Nanobody changes at a helical site on prephenate dehydratase

A helix tyrosine, with two arginines a turn away, marks this site on prephenate dehydratase from Burkholderiaceae. The binder was a nanobody, numbered sequentially along its chain. All structures and binding effects here were predicted by computation, and none is an experimental result.

Target: MATIRFGTLGPSGTNHEYVTRRYIEFHGLEAEVKLFGNFDDALAAFDADEIDYLVQCAVHPDTPRVMGSNFRERFVVDTFISPSQTLAILTRKDVSKPETISLVSPATDEYADLSSYSQLIPAVSIPVAFERLMKGECDSALVYRYYFDSQPEKLRVDATIGSPDDAWIVYGRERVGAGEIVASRESVVAKQFAELQRSRR

Starting nanobody: QVQLVESGGGLVQAGGSLRLSCAASGITFFEYIMGWYRQAPGKERELVAGIIVLGGFAYYADSVKGRFTISRDNAKNTVYLQMNSLKPEDTAVYYCAAKSITDSTYKYWGQGTQVTVSS

Computed backbone of the complex, before any changes:
């Protein structure tokens, strides 16, 4: 019954939850996931011993502050590579020449060529961007591709983006090293270093 | 090996209710969209309802909105379809389907369960 407690950013269905659950599955853990509306609340829960580990995307705007604050008591204990949920540009079928797009900005601005749009409309989250699209408050949205499945007669997929491979950070209370590099020499890239060195003789 | 096993079909009078279940095995449930499709004799298979397991976002065909509710139980890897106010035109074989959230088409299908609504 010793369930490991992971905390991460909500709401449910968004990328932090998705990747945290992938990490749990990868390690075969019996664990629960607690979702927070912001990292200040997640840090408060961590400090109160309500969660054991915190998971965060390295490119989140709060990451420098979370990583640097309280670094003598809260440690990076793991990092890993994972893409997030597949993104796409969805457009309502009644719009032939879309001029406006809603997206999580600036975090996703570089995921596609947006130069054809005259206006970028920032959204606080992907679900909010989708709501704006369906309400007619924008012409297109950069959102989860699977939202198309909910409205295939009203939407078209203008581009399937996928997701970049992101770096993810796991924080815990027990330091995993003593100042040395904590990494595997058996990683895929370590083997590639040897291959490249051989090929450049 | 992926398996989808439907249950809960049967014969019911118009205005009645049925609850279908689909137990999934061999998939990582939260990475999937689960759907219910139906096919009446001589007709093409059509979407009834779908649910994105992560977060629980659900959607419905217009013909069943307000009468049918899709839900899931993550602990049991099971999707449900609550069918209320049934009409004779709801008579069909109901299929559970699954696709990864990264796929464009449903890859896995159940064997189907018959729902017959008598007038």
């Amino acid at each position: 019954m010793a369930t490991i407690r992971f905390g991460t950013l909500g709401p449910s269905g968004t990328n932090h939850e998705y990747v945290t659950r992938r990490y749990i599955e990868f390690h075969g853990l019996e664990a629960e996931v607690k979702l927070f509306g912001n990292f200040d609340d997640a840090l408060a829960a961590f400090d109160a011993d309500e969660i054991d580990y915190l998971v965060q995307c390295a490119v989140h705007p709060d990451t420098p502050r979370v990583m640097g604050s309280n670094f003598r008591e809260r440690f990076v204990v793991d990092t890993f590579i994972s893409p997030s949920q597949t993104l796409a540009i969805l457009t309502r079928k009644d719009v032939s020449k879309p001029e406006t797009i809603s997206l999580v900005s600036p975090a996703t601005d570089e995921y596609a060529d947006l130069s054809s749009y005259s206006q970028l409309i920032p959204a606080v989250s992907i679900p909010v961007a989708f709501e704006r699209l369906m309400k007619g408050e924008c012409d297109s949205a950069l959102v989860y591709r699977y939202y198309f499945d909910s409205q295939p007669e009203k939407l078209r997929v203008d581009a399937t983006i996928g997701s970049p491979d992101d770096a993810w950070i796991v924080y815990g209370r027990e330091r995993v090293g003593a100042g040395e590099i904590v990494a595997s020499r058996e990683s895929v890239v370590a083997k590639q270093f040897a291959e490249l060195q051989r090929s450049r003789r | 090996q992926v398996q989808l096993v439907e249950s809960g079909g049967g014969l019911v009078q118009a205005g009645g209710s049925l609850r279908l279940s689909c137990a999934a095995s061999g998939i990582t449930f939260f990475e999937y969209i689960m759907g219910w499709y139906r096919q009446a004799p001589g007709k093409e298979r059509e979407l009834v309802a779908g649910i994105i397991v992560l977060g629980g976002f659900a959607y419905y065909a217009d013909s069943v909105k307000g009468r049918f509710t899709i839900s899931r139980d993550n602990a049991k890897n099971t999707v449900y379809l609550q069918m209320n106010s049934l009409k004779p035109e709801d008579t069909a074989v109901y299929y559970c389907a699954a696709k990864s959230i990264t796929d464009s088409t449903y890859k896995y299908w159940g064997q189907g369960t018959q729902v017959t609504v008598s007038s």

That tyrosine, the target's Tyr18, initially met the binder's Phe30, Leu54 and Ile101, one from each CDR loop. A second helical patch spanned target residues Arg145 to Ser150. Each mutant was compared with the template, the best design so far.

The first mutant combined Phe30 to Pro, Glu31 to Gln, Leu54 to Gln and Lys99 to Leu, and ranked far lower. It could not be placed reliably on the target. Phe30 had covered the target's Tyr18, Arg21 and Arg22, Leu54 had touched Gly13, Glu17 and Tyr18, and Lys99 had formed a salt bridge with Asp149. Any of these could have mattered.

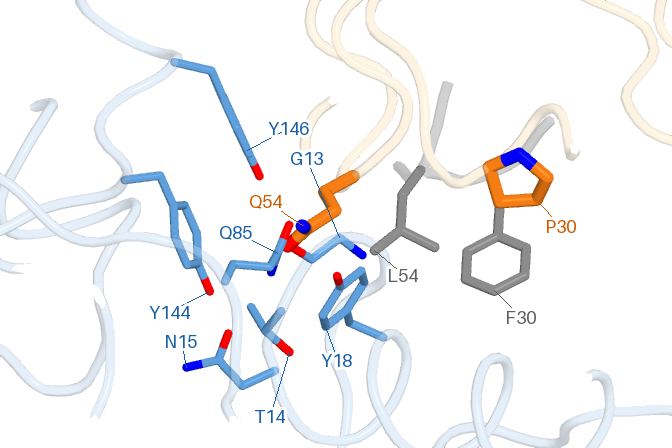
Leu54 to Gln and Phe30 to Pro, overlaid on the earlier pose near Gly13 and Tyr18, with old side chains gray, new ones orange and target residues blue. Each close-up shows one of several predicted models, with close polar atoms joined by dashes; only those that persist from model to model count as bonds in the text.

Thr102 to Gln, in CDR3, ranked higher and became the template. Threonine had only grazed the target's Thr86. Glutamine hydrogen-bonded to Tyr18, Thr86 and the backbone of Ser84 and Thr86, probably because its longer side chain brought an amide within reach of that loop.

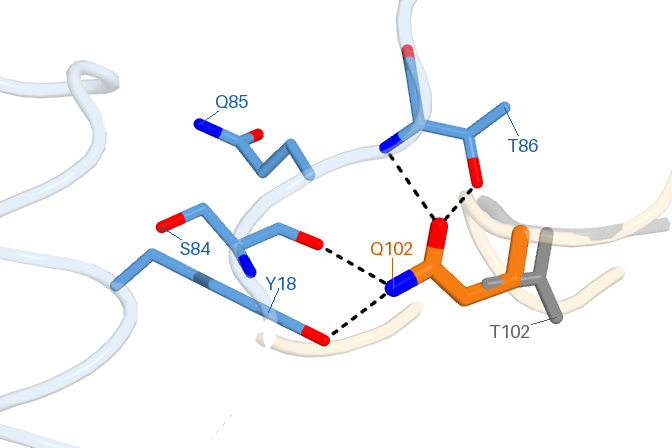
Thr102 to Gln beside the target's Tyr18, Ser84 and Thr86.

With Thr28 to Ile, Phe30 to Val, Leu54 to Gln and Gly55 to Val, the design ranked far lower. No dependable pose emerged. Shrinking Phe30 and making Leu54 polar may have weakened the nonpolar cover over the target's Tyr18, while valine added bulk where Gly55 had skimmed Ser12 and Gly13.

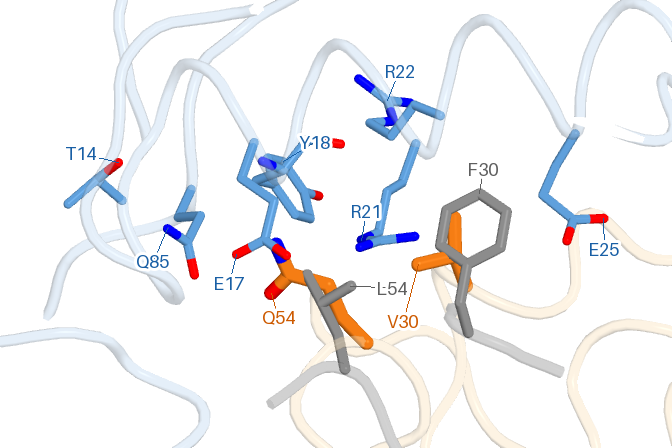
Leu54 to Gln and Phe30 to Val near the target's Glu17, Tyr18 and Arg21.

Ile33 to Leu, Leu54 to Tyr, Tyr59 to His and Ile101 to Val together ranked far lower. The binder's position became uncertain. Ile33 and Ile101 had touched the target's Tyr146, and Tyr59 had lain against Asp149 and Ser150. Tyrosine may have been too large for Leu54's place, though no change was isolated.

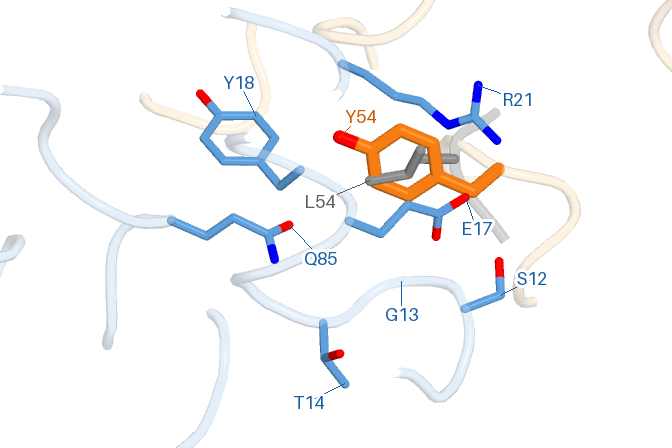
Leu54 to Tyr near the target's Gly13, Glu17 and Tyr18.

Phe57 to Asp, in CDR2, ranked lower. The ring had rested on the target's Tyr147 and Ser150, whereas aspartate made no lasting contact. The binder's Ile33 also shifted from Tyr146 to Asp149, and its Lys99 approached the similarly charged Arg145. A short acid was apparently a poor substitute for aromatic packing.

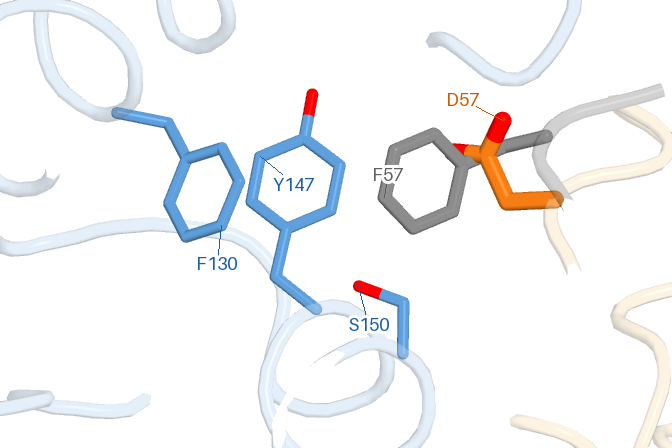
Phe57 to Asp beside the target's Tyr147 and Ser150.

Pairing Leu54 to Ser with Phe57 to His gave a mutant that ranked far lower. It had no convincing pose. Both CDR2 side chains became more polar, plausibly loosening the packing at the target's Tyr18 and Tyr147 at once.

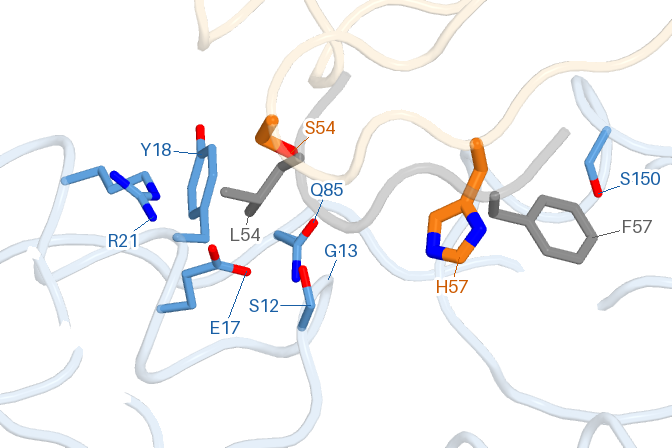
Leu54 to Ser and Phe57 to His, with the target's Glu17, Tyr18 and Ser150.

Phe30 to Ile, Gly55 to Asp, Lys99 to Glu and Gln102 to Phe, made together, ranked far lower. The placement was unreliable, leaving the cause open. Phenylalanine could not supply Gln102's side-chain hydrogen bonds, and glutamate put a negative charge where lysine had paired with the target's Asp149.

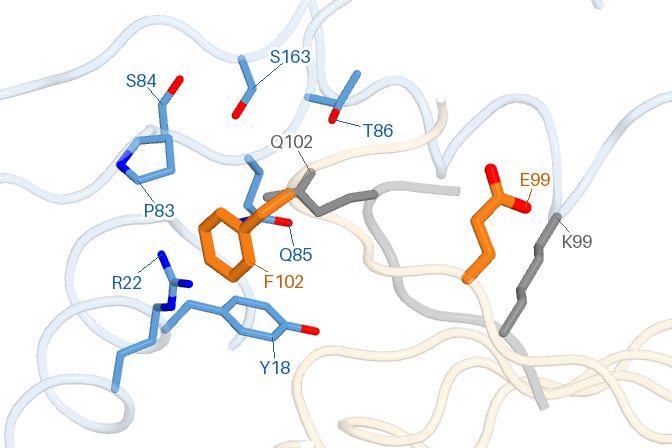
Gln102 to Phe and Lys99 to Glu, with the target's Tyr18, Ser84 and Thr86.

Lys99 to Leu alone ranked about level with the template and was not kept. The salt bridge to the target's Asp149 vanished, but the binder's Ile33 now packed on that residue and its Ser104 hydrogen-bonded to Arg145. The bridge therefore seemed replaceable.

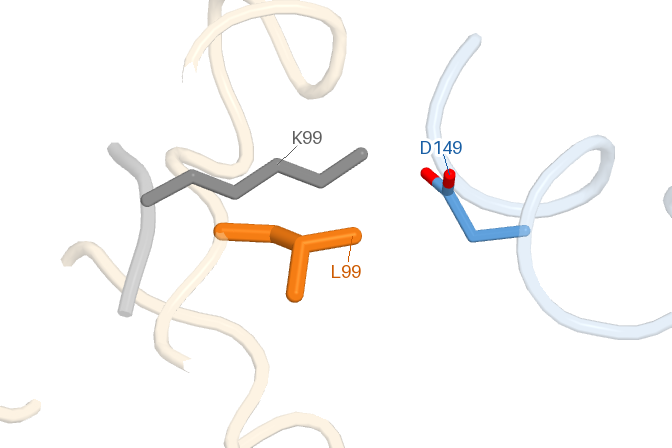
Lys99 to Leu beside the target's Asp149.

Thr28 to Ile with Ile33 to Leu, both in CDR1, ranked higher and was carried forward. Position 28 stayed against the target's Glu25, position 33 moved from Tyr146 to Asp149, and the binder's Glu31 gained packing on Tyr18. The loop may have seated better, but neither change could be credited alone.

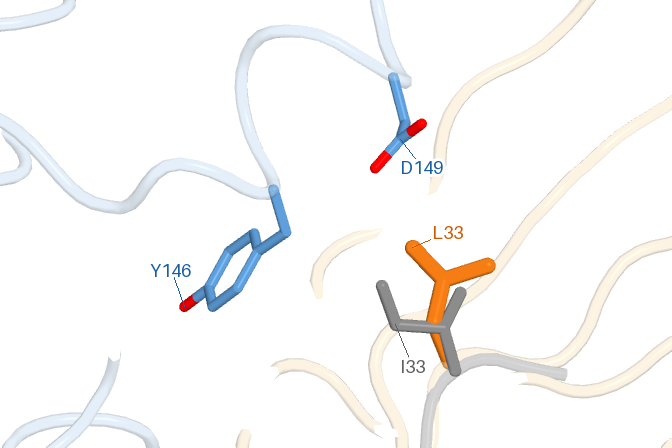
Ile33 to Leu near the target's Tyr146 and Asp149.

A mutant carrying Ile28 to Ser, Glu31 to Asp, Leu54 to Arg and Ile101 to Leu ranked far lower. It found no reliable orientation. In the template, Glu31 had hydrogen-bonded to the target's Tyr18 and formed a salt bridge with Arg22. Aspartate may have fallen short of them, and arginine brought a bulky charge into Leu54's packing site.

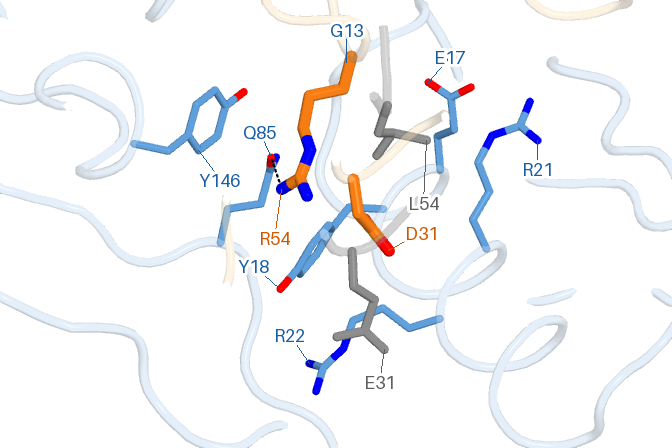
Leu54 to Arg and Glu31 to Asp near the target's Glu17, Tyr18 and Arg22.

Gln102 to Asn ranked much the same, so glutamine stayed. The shorter amide still hydrogen-bonded to the target's Tyr18 and Thr86, although the bond to Ser84's backbone was lost, as was the binder's Glu31 contact with Tyr18. Having an amide seemed to matter more than its exact length.

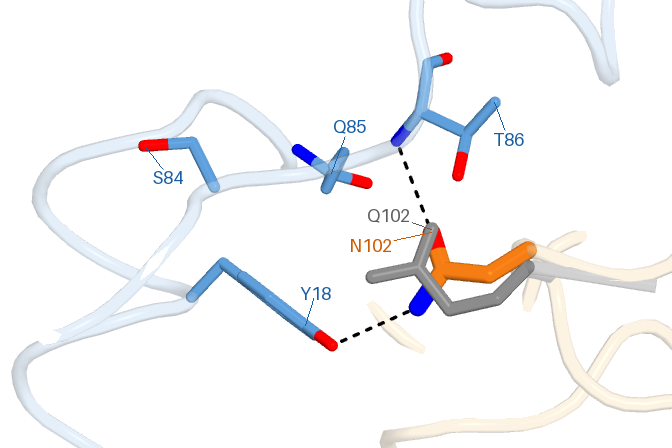
Gln102 to Asn beside the target's Tyr18, Ser84 and Thr86.

Ile28 to Tyr plus Leu54 to Val ranked lower. Tyrosine added a hydrogen bond to the backbone of the target's Arg21, but valine reached only Glu17, giving up Gly13 and Tyr18. The binder's Phe30 also came off Tyr18 and Arg22. Thinner packing around Tyr18 probably outweighed the new bond.

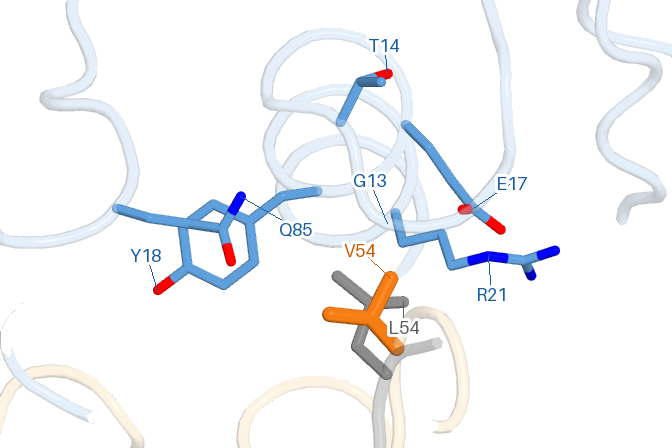
Leu54 to Val near the target's Gly13, Glu17 and Tyr18.

When Leu54 to Gln was joined with Ile101 to Tyr, the mutant ranked far lower. No trustworthy pose remained. Ile101 had packed against the target's Tyr18, Gln85 and Tyr146, where a ring may not have fitted, and glutamine replaced another nonpolar neighbour of Tyr18.

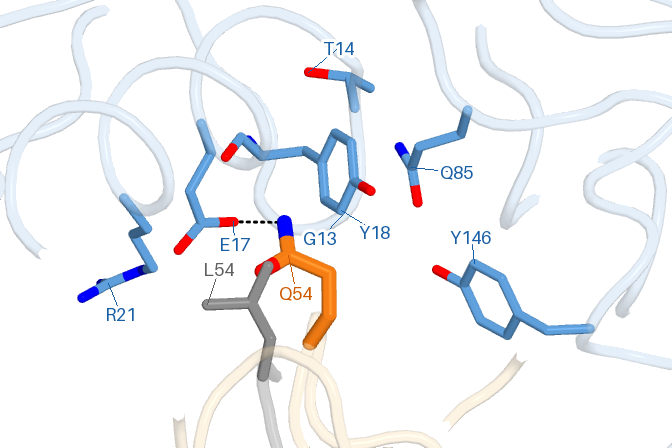
Leu54 to Gln near the target's Gly13, Glu17 and Tyr18.

Ser100 to Lys, in CDR3, ranked lower. Neither residue touched the target steadily, yet the binder's Glu31 lost its hold on the target's Tyr18 and Arg22. The effect looked indirect, and the contacts did not reveal how it arose.

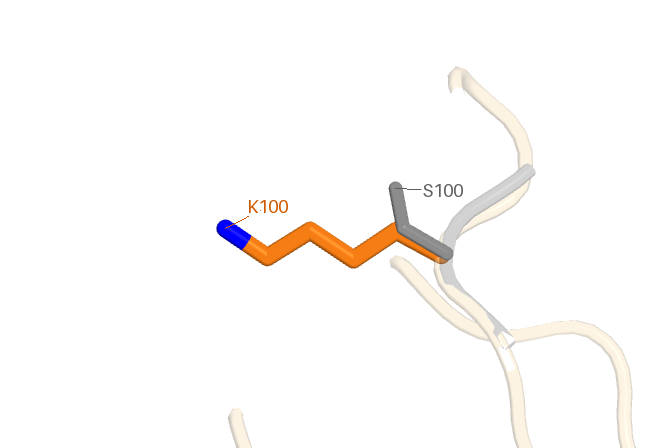
Ser100 to Lys, with no target residue close enough to draw.

Ile52 to Phe, in CDR2, left the ranking essentially unchanged and was set aside. The ring kept the contact with the target's Tyr146 and added Gln85, while the binder's Leu33 and Phe57 also reached Tyr146. The extra packing brought no clear predicted gain.

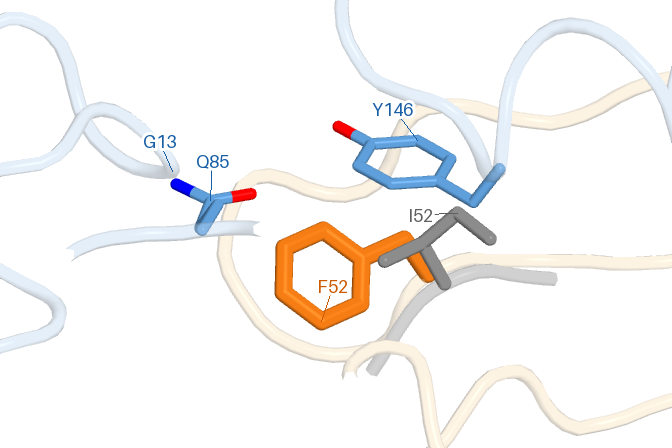
Ile52 to Phe near the target's Gln85 and Tyr146.

Combining Ile28 to Val, Ile52 to Phe, Val53 to Pro and Tyr106 to Glu ranked higher and gave a new template. Phe52 now lay across the target's Tyr146, Tyr147 and Ser150, taking over the latter two from the binder's Phe57. Pro53 met Tyr146, which valine had not. The binder's Gly55 backbone hydrogen-bonded to Ser12, and its Leu54 traded Gly13 for Arg21. Val28 stayed on Glu25, and position 106 remained out of contact. Proline may have reshaped CDR2 to suit the ring, though that was not tested separately.

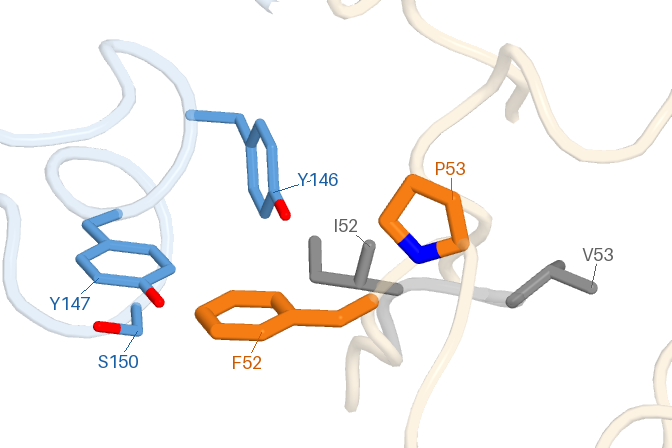
Ile52 to Phe and Val53 to Pro against the target's Tyr146, Tyr147 and Ser150.

Glu31 to Tyr ranked lower. The ring packed on the target's Tyr18 and Arg22 and hydrogen-bonded to Arg22, but the salt bridge and the hydrogen bond to Tyr18 were gone. This suggested that a negative charge suited the arginine better than added bulk did.

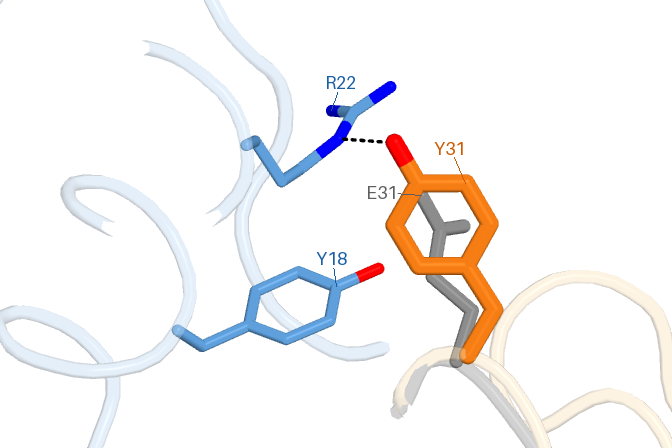
Glu31 to Tyr beside the target's Tyr18 and Arg22.

Tyr59 to Trp, at the edge of CDR2, ranked neither clearly higher nor lower and was not adopted. Tryptophan kept the packing on the target's Asp149 and Ser150 and added a hydrogen bond to Asp149's backbone. Either ring appeared adequate.

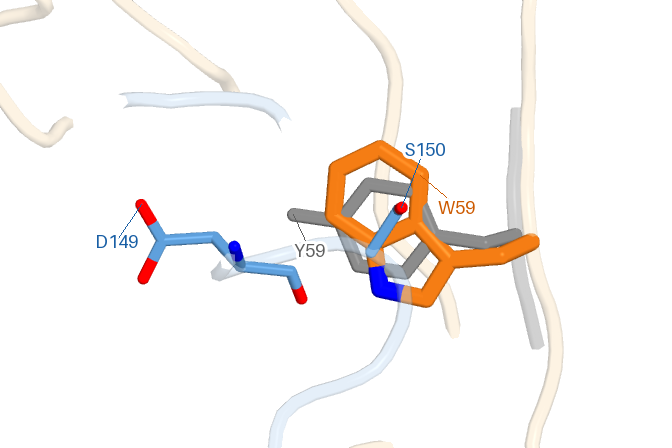
Tyr59 to Trp beside the target's Asp149 and Ser150.

The best design was thus the last template, carrying Val28, Leu33, Phe52, Pro53, Gln102 and Glu106. It ranked far higher than the start, and its interface was predicted with confidence.

Final nanobody: QVQLVESGGGLVQAGGSLRLSCAASGIVFFEYLMGWYRQAPGKERELVAGIFPLGGFAYYADSVKGRFTISRDNAKNTVYLQMNSLKPEDTAVYYCAAKSIQDSTEKYWGQGTQVTVSS

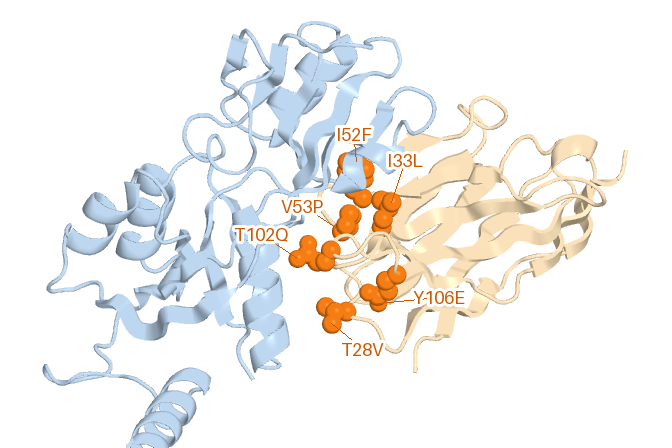
The final complex, with the target pale blue, the binder pale orange and side chains differing from the start as orange spheres.

The predictions favored surrounding the target's Tyr18 with the binder's nonpolar Phe30, Leu54 and Ile101. Every mutant that altered one of them ranked lower, though always with other changes present. They also favored an amide at binder position 102 for Tyr18 and the loop at Thr86, and glutamate at 31 for Arg22. On the target's Tyr146, Tyr147 and Ser150 they favored an aromatic ring, supplied first by Phe57 and finally by Phe52 beside Pro53. There was latitude at binder position 59, which took tyrosine or tryptophan, and at 99, where the salt bridge proved dispensable. They argued against aspartate at 57 while its ring carried that patch, against lysine at 100, and against any combination that disturbed the packing around Tyr18.